A binder for this site has to solve two chemical problems at once. The surface, mostly helical with a short stretch of loop, mixes greasy and aromatic side chains that favor burial with charged ones that need water or a partner. The target is a cyclic-phosphate processing Receiver domain-containing protein from a marine sediment metagenome, and its sequence may be just one domain.

Target sequence: MLKIYLDDIRTPPDSSWLVVRSVEDFKERILSASVPISALSFDHDLGDKVPDGYDATKWFVEYAMDNEEIAQNLKIVIAHSDNTPGRENIAAYFESARAHSVFNDDLIIERSPAMLNNRASK

Starting 76-residue minibinder: EEEESEKQRRRRRLIRKMFKKLRKELKEFLQEEVEEALAESSGDDDGVEKALEKIENLIIFLIFKVRKELLKEIAA

Backbone model:
């Protein structure tokens, strides 16, 4: 099972997460994955003048619409951005997708900003 | 019996393809409408752009749900 952490700077809470640093890398890992993806964690701000975590969210949800196995394997989404409007956009988009049956009804969607978790990860 | 199962699988693939095309065409149409609306308001109305984005998202999700219901009906 694969867990993907999208953040241009931060390190994930533990070593079970595969880190990707851009939307392009995020797409590449998902398109080439040979094992089920069970968890995604999203930052919003990924740098100046580049696609952000909301762009990645919209892409992933559309990909899941066209790839039912991807949608069925996903168990949890975490919006870990410290950018409050960005975090809400990401989480709300997944909530809308779940409400419209893109994902299983039991998909867990968390709003867990990195600064509030007091993580000392380096 | 096997021919009917294969025919049903082809129908499902066709329906998925048609809805994928519909989703793409609607996104393009709505993006064109956003650009026209912003041009008429001198491009400084963030409220219009945000409202149209919300409408686009809802339409895309509704289209997906309609597809899902249609595919259920065919499988029954």
């Amino acid at each position: 099972m694969l867990k993907i952490y999208l953040d241009d700077i931060r390190t994930p809470p533990d070593s079970s997460w595969l880190v990707v640093r851009s939307v392009e890398d995020f797409k590449e890992r998902i398109l080439s994955a040979s094992v089920p993806i069970s968890a995604l964690s999203f930052d919003h701000d990924l740098g100046d003048k580049v696609p952000d975590g909301y762009d990645a969210t919209k892409w992933f949800v559309e990909y899941a619409m066209d790839n039912e196995e991807i949608a069925q394997n996903l168990k949890i989404v975490i919006a870990h951005s410290d950018n409050t409007p960005g975090r809400e956009n990401i989480a709300a988009y997944f909530e809308s997708a779940r409400a419209h049956s893109v994902f299983n009804d039991d998909l867990i969607i968390e709003r867990s900003p990195a600064m509030l978790n007091n993580r000392a990860s380096k | 019996e096997e021919e009917e199962s294969e025919k049903q699988r082809r129908r499902r693939r066709l329906i998925r393809k048609m809805f994928k095309k519909l989703r793409k065409e609607l996104k393009e149409f709505l993006q064109e409408e956003v650009e026209e609306a912003l041009a008429e308001s001198s491009g400084d109305d963030d409220g219009v752009e945000k409202a149209l984005e919300k409408i686009e998202n809802l339409i895309i999700f509704l289209i997906f749900k309609v597809r899902k219901e249609l595919l259920k009906e065919i499988a029954a």

Nothing here is measured: the complexes are predicted, and each effect on binding is read from how its modelled interface scores.

At the start, binder helix 1 offers R16, R23 and K27 to the target's acidic E68, D66 and E62. Helix 2 lays I60, F61 and F64 against the patch around target M65. Changes always refer to the binder, and each variant is made from, and compared with, the working design, the best one so far.

Q: What does K17A/E53D/K54A/F64Y do to the starting design?

A: It ranks higher and becomes the working design. Y64 keeps the ring's packing on target M65, S101 and V102, and its hydroxyl allows a new hydrogen bond to the S101 backbone. The shorter D53 retains the hydrogen bond to target Y54 and salt bridge to K58, and now also packs on Y54. Binder positions 17 and 54 make no steady contact. Either new interaction could explain the gain.

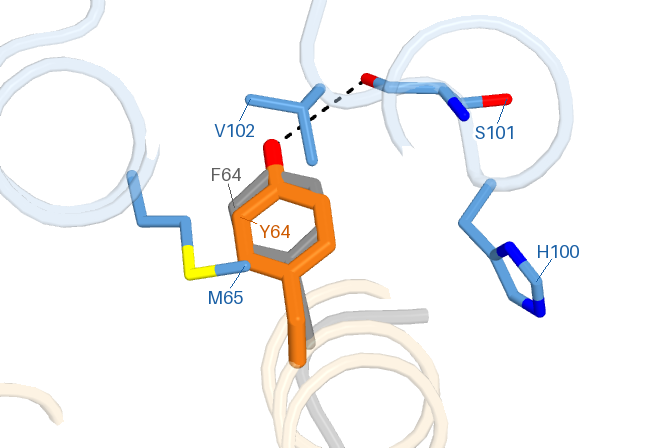
F64Y beside target M65, H100, S101 and V102, with the old side chain gray, the new one orange and target residues blue. In every panel, a dashed line is a polar contact in that particular model; the text goes by what most predictions agree on, which may be fewer bonds.

Q: How does R23N/D53E/F61T/K65L fare?

A: It ranks far lower, and the prediction cannot place it reliably. In the working design, F61 lies against target V61, M65, Y93, S96, A97, H100 and V102, while R23 pairs with target E62 and D66. Threonine is too small to cover that patch and asparagine is uncharged, so both are plausible causes.

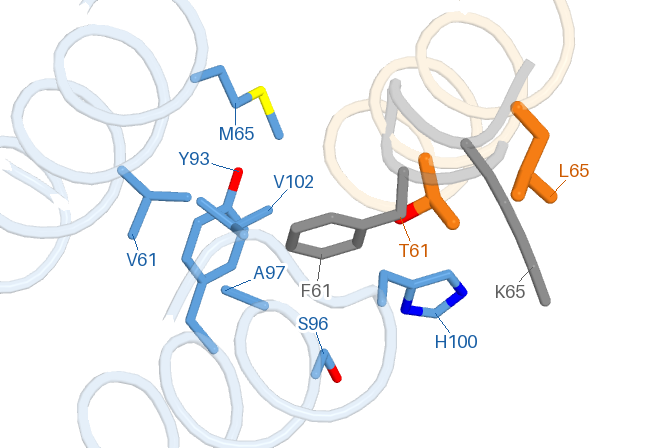
F61T/K65L laid onto the earlier design's pose, near target M65, Y93 and H100.

Q: What about E4L/N57T/R67K/K68Q?

A: The ranking is about the same, so the working design stays. T57 still packs on target Y93 but gives up the hydrogen bond to Y54. K67 keeps its bond to the target M65 backbone but loses the salt bridge to D66. Q68 trades packing on target S101 for a hydrogen bond to target E68, and position 4 makes no steady contact. These polar contacts may be minor, or the effects may cancel.

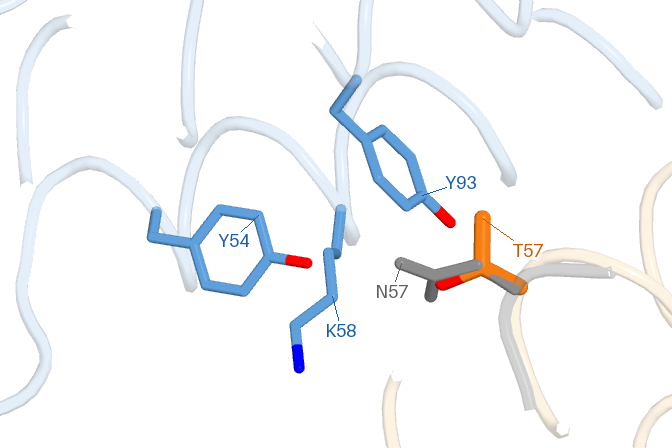
N57T with target Y54, K58 and Y93.

Q: What comes of D53E/E56R?

A: This variant ranks about level and is not kept. E53 makes the same contacts with target Y54 and K58 as D53, suggesting that either acid serves. R56 puts a positive charge near target K58, which E56 only grazed, without evident cost, perhaps because a long side chain can leave its charge in water.

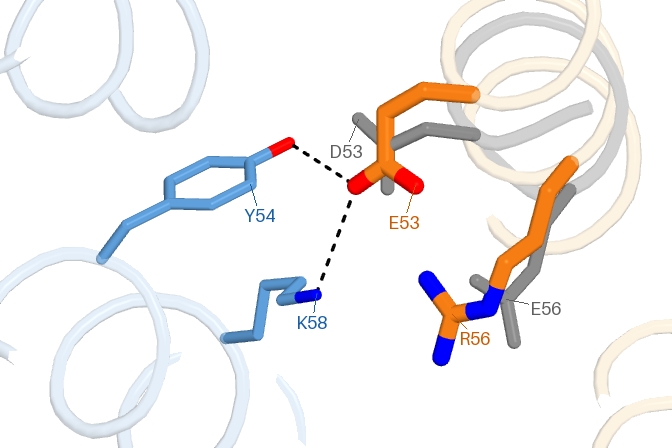
D53E/E56R with target Y54 and K58.

Q: How does F61W/K68R compare?

A: It ranks much the same, leaving the working design in place. Tryptophan covers nearly the same target patch as phenylalanine, missing only V102, so there appears to be room for a larger aromatic ring. R68 rests on target S101 as the lysine did.

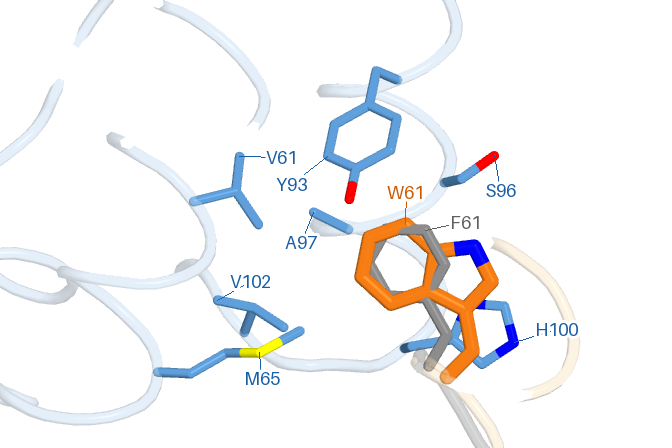
F61W among target V61, M65, Y93, S96, A97, H100 and V102.

Q: What happens with D53S/N57Y/Y64H/K68L?

A: It ranks far lower, with no trustworthy binding arrangement. The changes remove the acid facing target K58, add bulk beside target Y93, put a smaller, more polar ring against target M65 and V102, and take the charge off binder position 68. Their separate effects cannot be told apart.

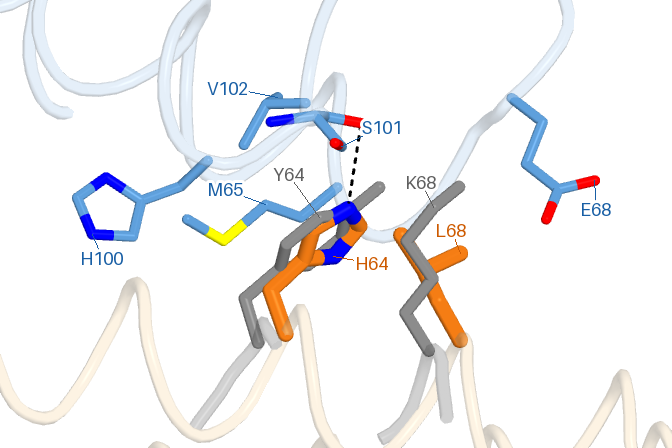
Y64H/K68L near target M65, E68, H100, S101 and V102.

Q: Where does R16K/D53F/I60V/F61M land?

A: It ranks lower. K16 preserves the salt bridge to target E68, and V60 still packs on target M65. F53, however, loses hold of target Y54 and K58, and the methionine at 61 no longer reaches target V61, M65 or V102. The missing acid and the narrower hydrophobic cover are the likely costs.

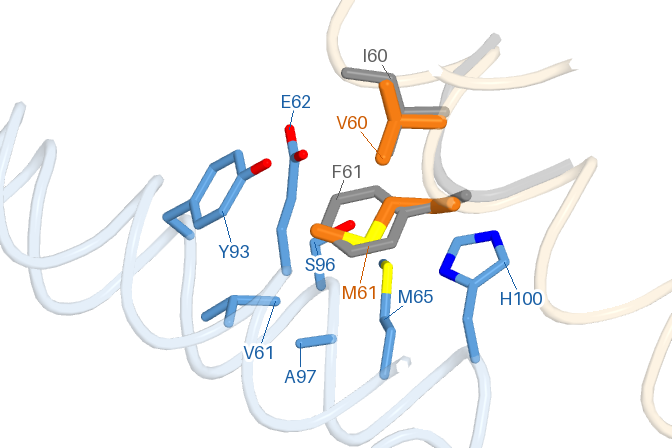
F61M/I60V with target V61, E62, M65, Y93 and H100.

Q: What is the effect of R12K/F61Q?

A: The pair ranks far lower. Position 12 has no steady contact before or after, which points to F61Q. Glutamine forms hydrogen bonds to target S96 and H100 but loses the packing on target V61, M65, Y93 and V102. Hydrogen bonds that water could also supply seem a poor exchange for burying a ring.

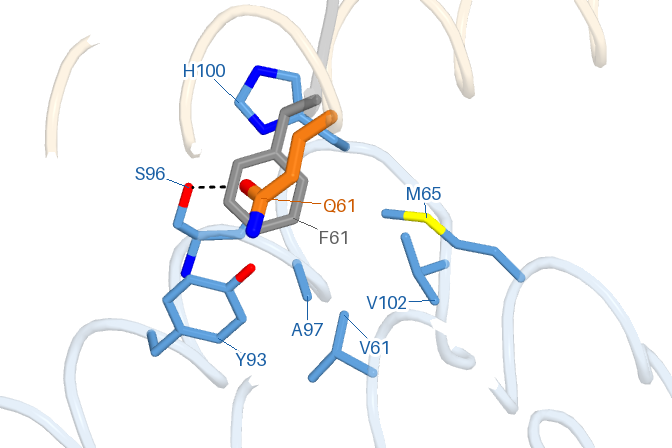
F61Q with target V61, M65, Y93, S96 and H100.

Q: How does N57T/I60V perform?

A: It ranks higher, and both changes enter the working design. T57 keeps the packing on target Y93 without the hydrogen bond to Y54, and V60 touches target E62 as well as M65. Elsewhere, binder K27 packs on target E62, binder K68 bonds to the target H100 backbone, and F61 loses touch with target V102. These compact side chains may let the helix settle differently, though neither is tested alone.

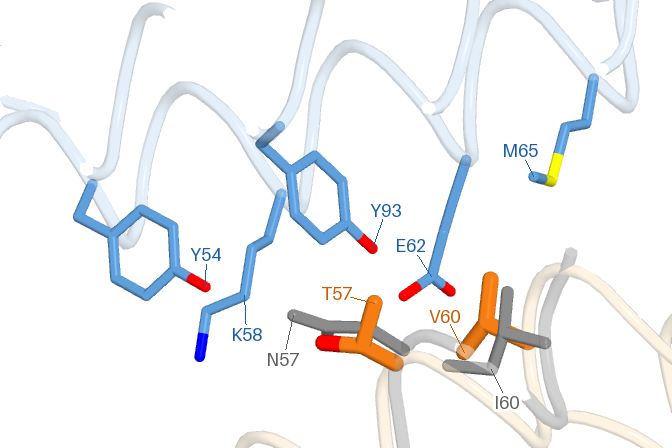
N57T/I60V with target Y54, K58, E62, M65 and Y93.

Q: What does D45K/L62F do?

A: Its rank hardly moves, and it is not carried forward. Neither binder position touches the target steadily, before or after, which probably explains why a charge reversal and an added ring matter so little.

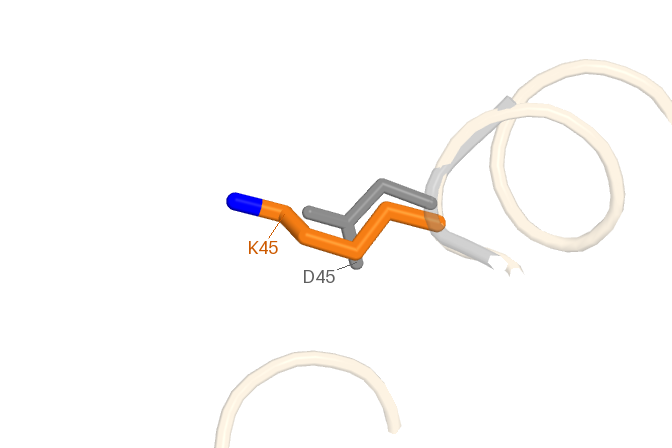
D45K, with no target residue close enough to be drawn.

Q: And D53N/Y64F?

A: This pair ranks lower. N53 still packs on and hydrogen-bonds to target Y54 but cannot form the salt bridge to K58. F64 packs on target M65, S101 and V102 but has no hydroxyl for the S101 backbone. Binder E56 and K68 also lose their links to target K58 and H100. With shapes so nearly preserved, the charge, the hydroxyl or both appear to matter.

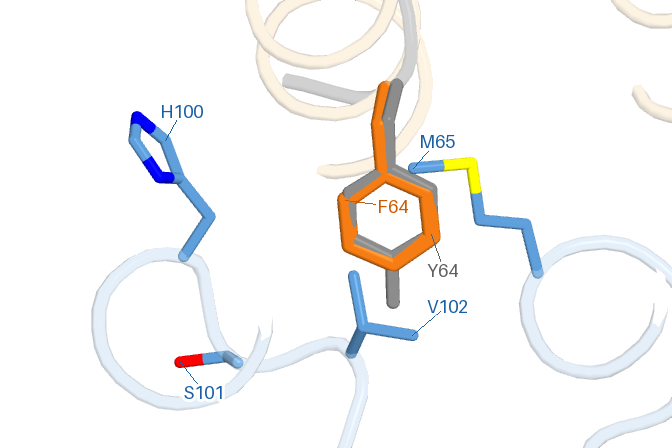
Y64F with target M65, H100, S101 and V102.

Q: How does F61A/R67K turn out?

A: It ranks far lower, and the modelled placement becomes uncertain. Alanine leaves only a methyl group where a ring spanned target M65, Y93 and H100. Since R67K appeared earlier in a variant that held its rank, the vacated patch is the likelier cause.

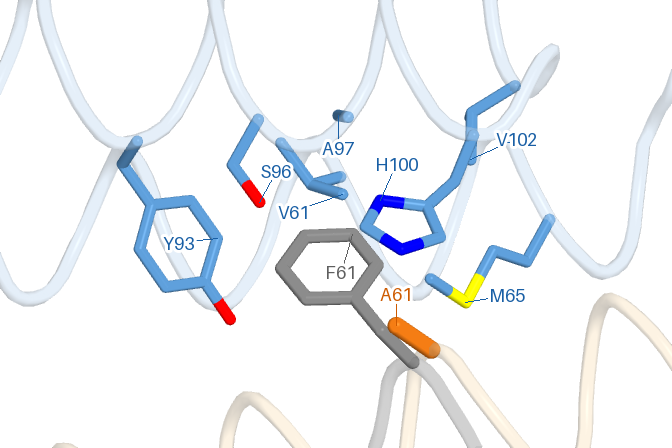
F61A near target V61, M65, Y93, A97 and H100.

Q: What follows from K20F/V60Q?

A: The variant ranks far lower. F20 packs on target D66 as K20 did, but brings no positive charge to that acid. Q60 only brushes target M65, whereas valine packed on both M65 and E62. Binder R23 also shifts toward target M65 and loses its salt bridge to E62. A longer, polar side chain at 60 may unsettle this junction, although K20F could contribute.

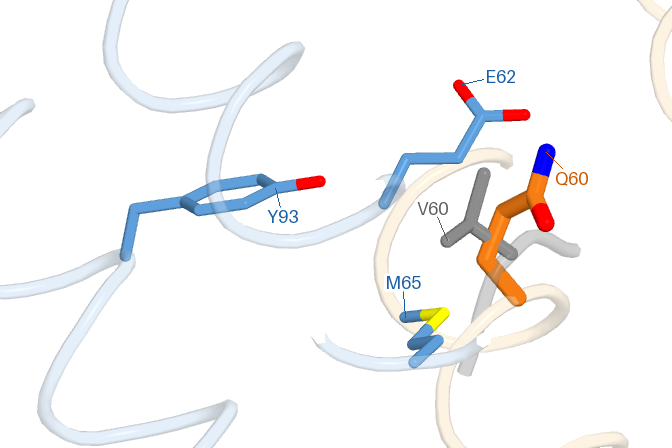
V60Q with target E62, M65 and Y93.

Q: How does K20Y/R23M/V60I/K68R rank?

A: It ranks far lower, without a dependable predicted complex. Isoleucine at 60 and arginine at 68 have both been accommodated before. Suspicion therefore falls on binder positions 20 and 23, where neutral side chains replace positive ones facing target D66 and E62.

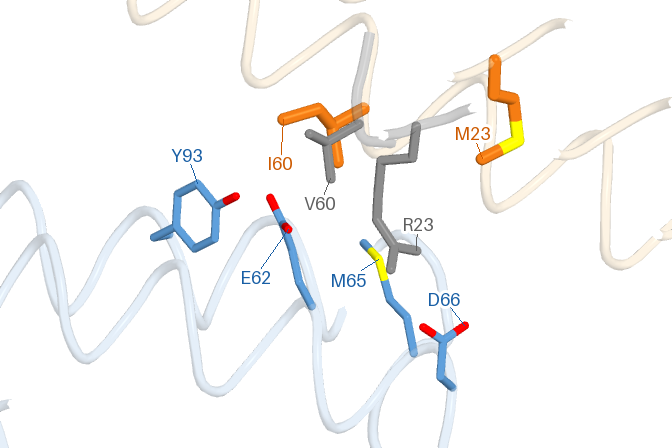
V60I/R23M near target E62, M65, D66 and Y93.

Q: What about R16K/K27I/D46K/K65F?

A: Together they rank lower. K16 still pairs with target E68, and binder positions 46 and 65 make no steady contact. I27 loses both the packing and the salt bridge that lysine made with target E62, which is the most direct explanation. Other contacts slip too, including the bond from Y64 to the target S101 backbone.

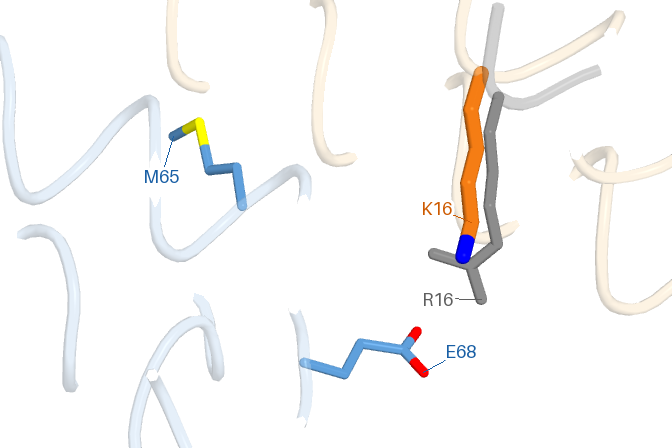
R16K with target M65 and E68.

Q: What does R23Y/Y64L give?

A: The result ranks far lower, and how it would sit on the target is unresolved. Tyrosine cannot replace arginine's salt bridges to target E62 and D66. Leucine stays hydrophobic but lacks the ring that lay on target M65 and V102 and the hydroxyl that reached S101. Either loss could be responsible.

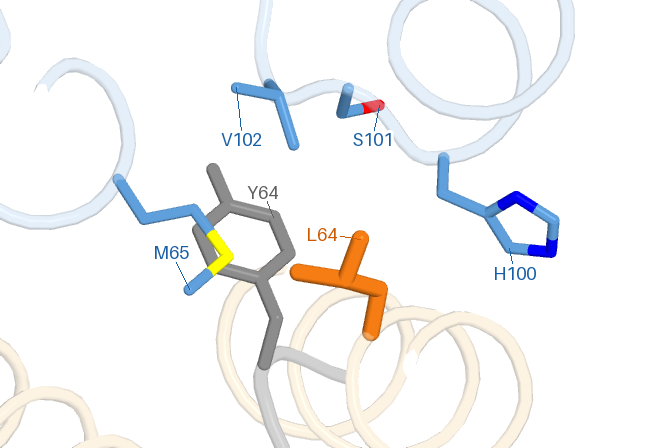
Y64L near target M65, H100, S101 and V102.

Q: How does R23Y/K27H compare?

A: It ranks far lower. Y23 packs on target M65 instead of pairing with E62 and D66, while the mostly neutral H27 offers target E62 a hydrogen bond in place of a salt bridge. Binder R16 picks up target D66, apparently without making good the loss. With Y64 retained here, the result suggests that this acidic stretch needs positive partners.

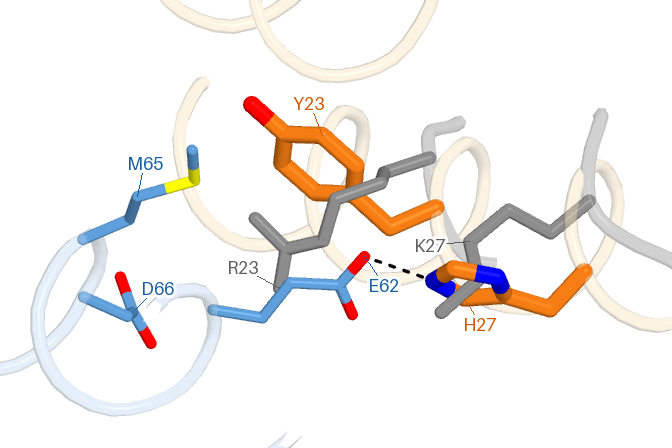
R23Y/K27H with target E62, M65 and D66.

Q: What happens with K20E/D53E/F61I/Y64F?

A: It ranks far lower, and no convincing placement emerges. E20 puts an acid where lysine lay against target D66, I61 replaces the broad ring on the hydrophobic patch with a smaller branched group, and F64 drops the hydroxyl. D53E was tolerated earlier, so the other changes are the likelier causes.

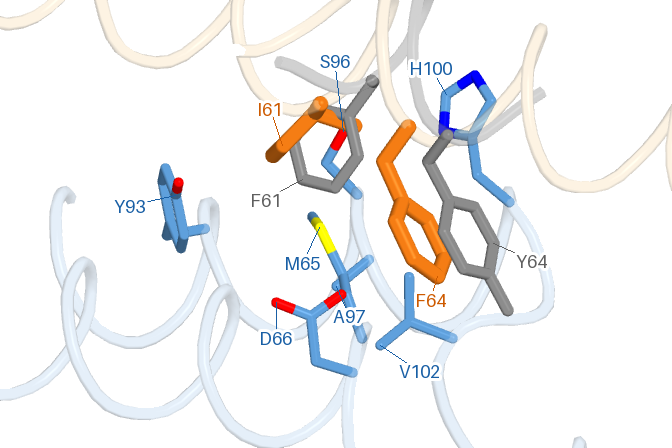
F61I/Y64F near target M65, D66, Y93, H100 and V102.

The best design overall carries K17A/E53D/K54A/N57T/I60V/F64Y. It ranks far higher than the start, and its interface is predicted with confidence.

Final sequence: EEEESEKQRRRRRLIRAMFKKLRKELKEFLQEEVEEALAESSGDDDGVEKALDAIETLIVFLIYKVRKELLKEIAA

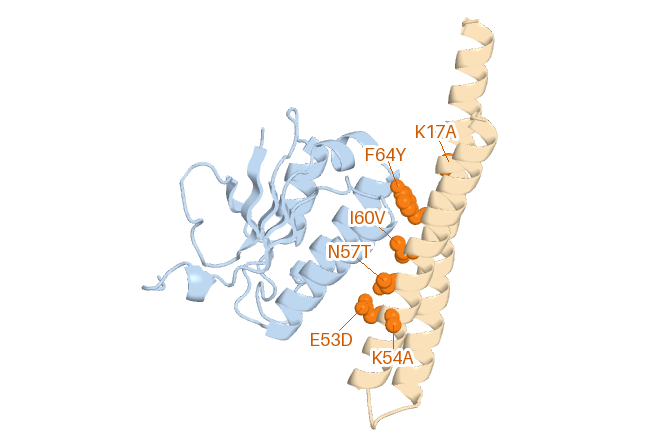
The final complex, with the target pale blue, the binder pale orange and side chains that differ from the start as orange spheres.

Q: What does this target want from a binder?

A: The predictions favor an aromatic core with matched charges around it. Binder position 61 does best with phenylalanine or tryptophan across target V61, M65, Y93 and H100; every variant with a non-aromatic residue there ranks lower. Tyrosine suits 64, packing on target M65 and V102 while bonding to the S101 backbone. Compact T57 and V60 are favored as a pair.

Around that core, the predictions favor R23 and K27 facing target E62 and D66, with K20 alongside, and an acid at 53 facing target Y54 and K58. Binder positions 67 and 68 appear more forgiving. The changes to avoid are losing the ring at 61 or 64, putting a long polar side chain at 60, and removing the charges at 20, 23, 27 or 53, although each of these is inferred from variants carrying other changes too.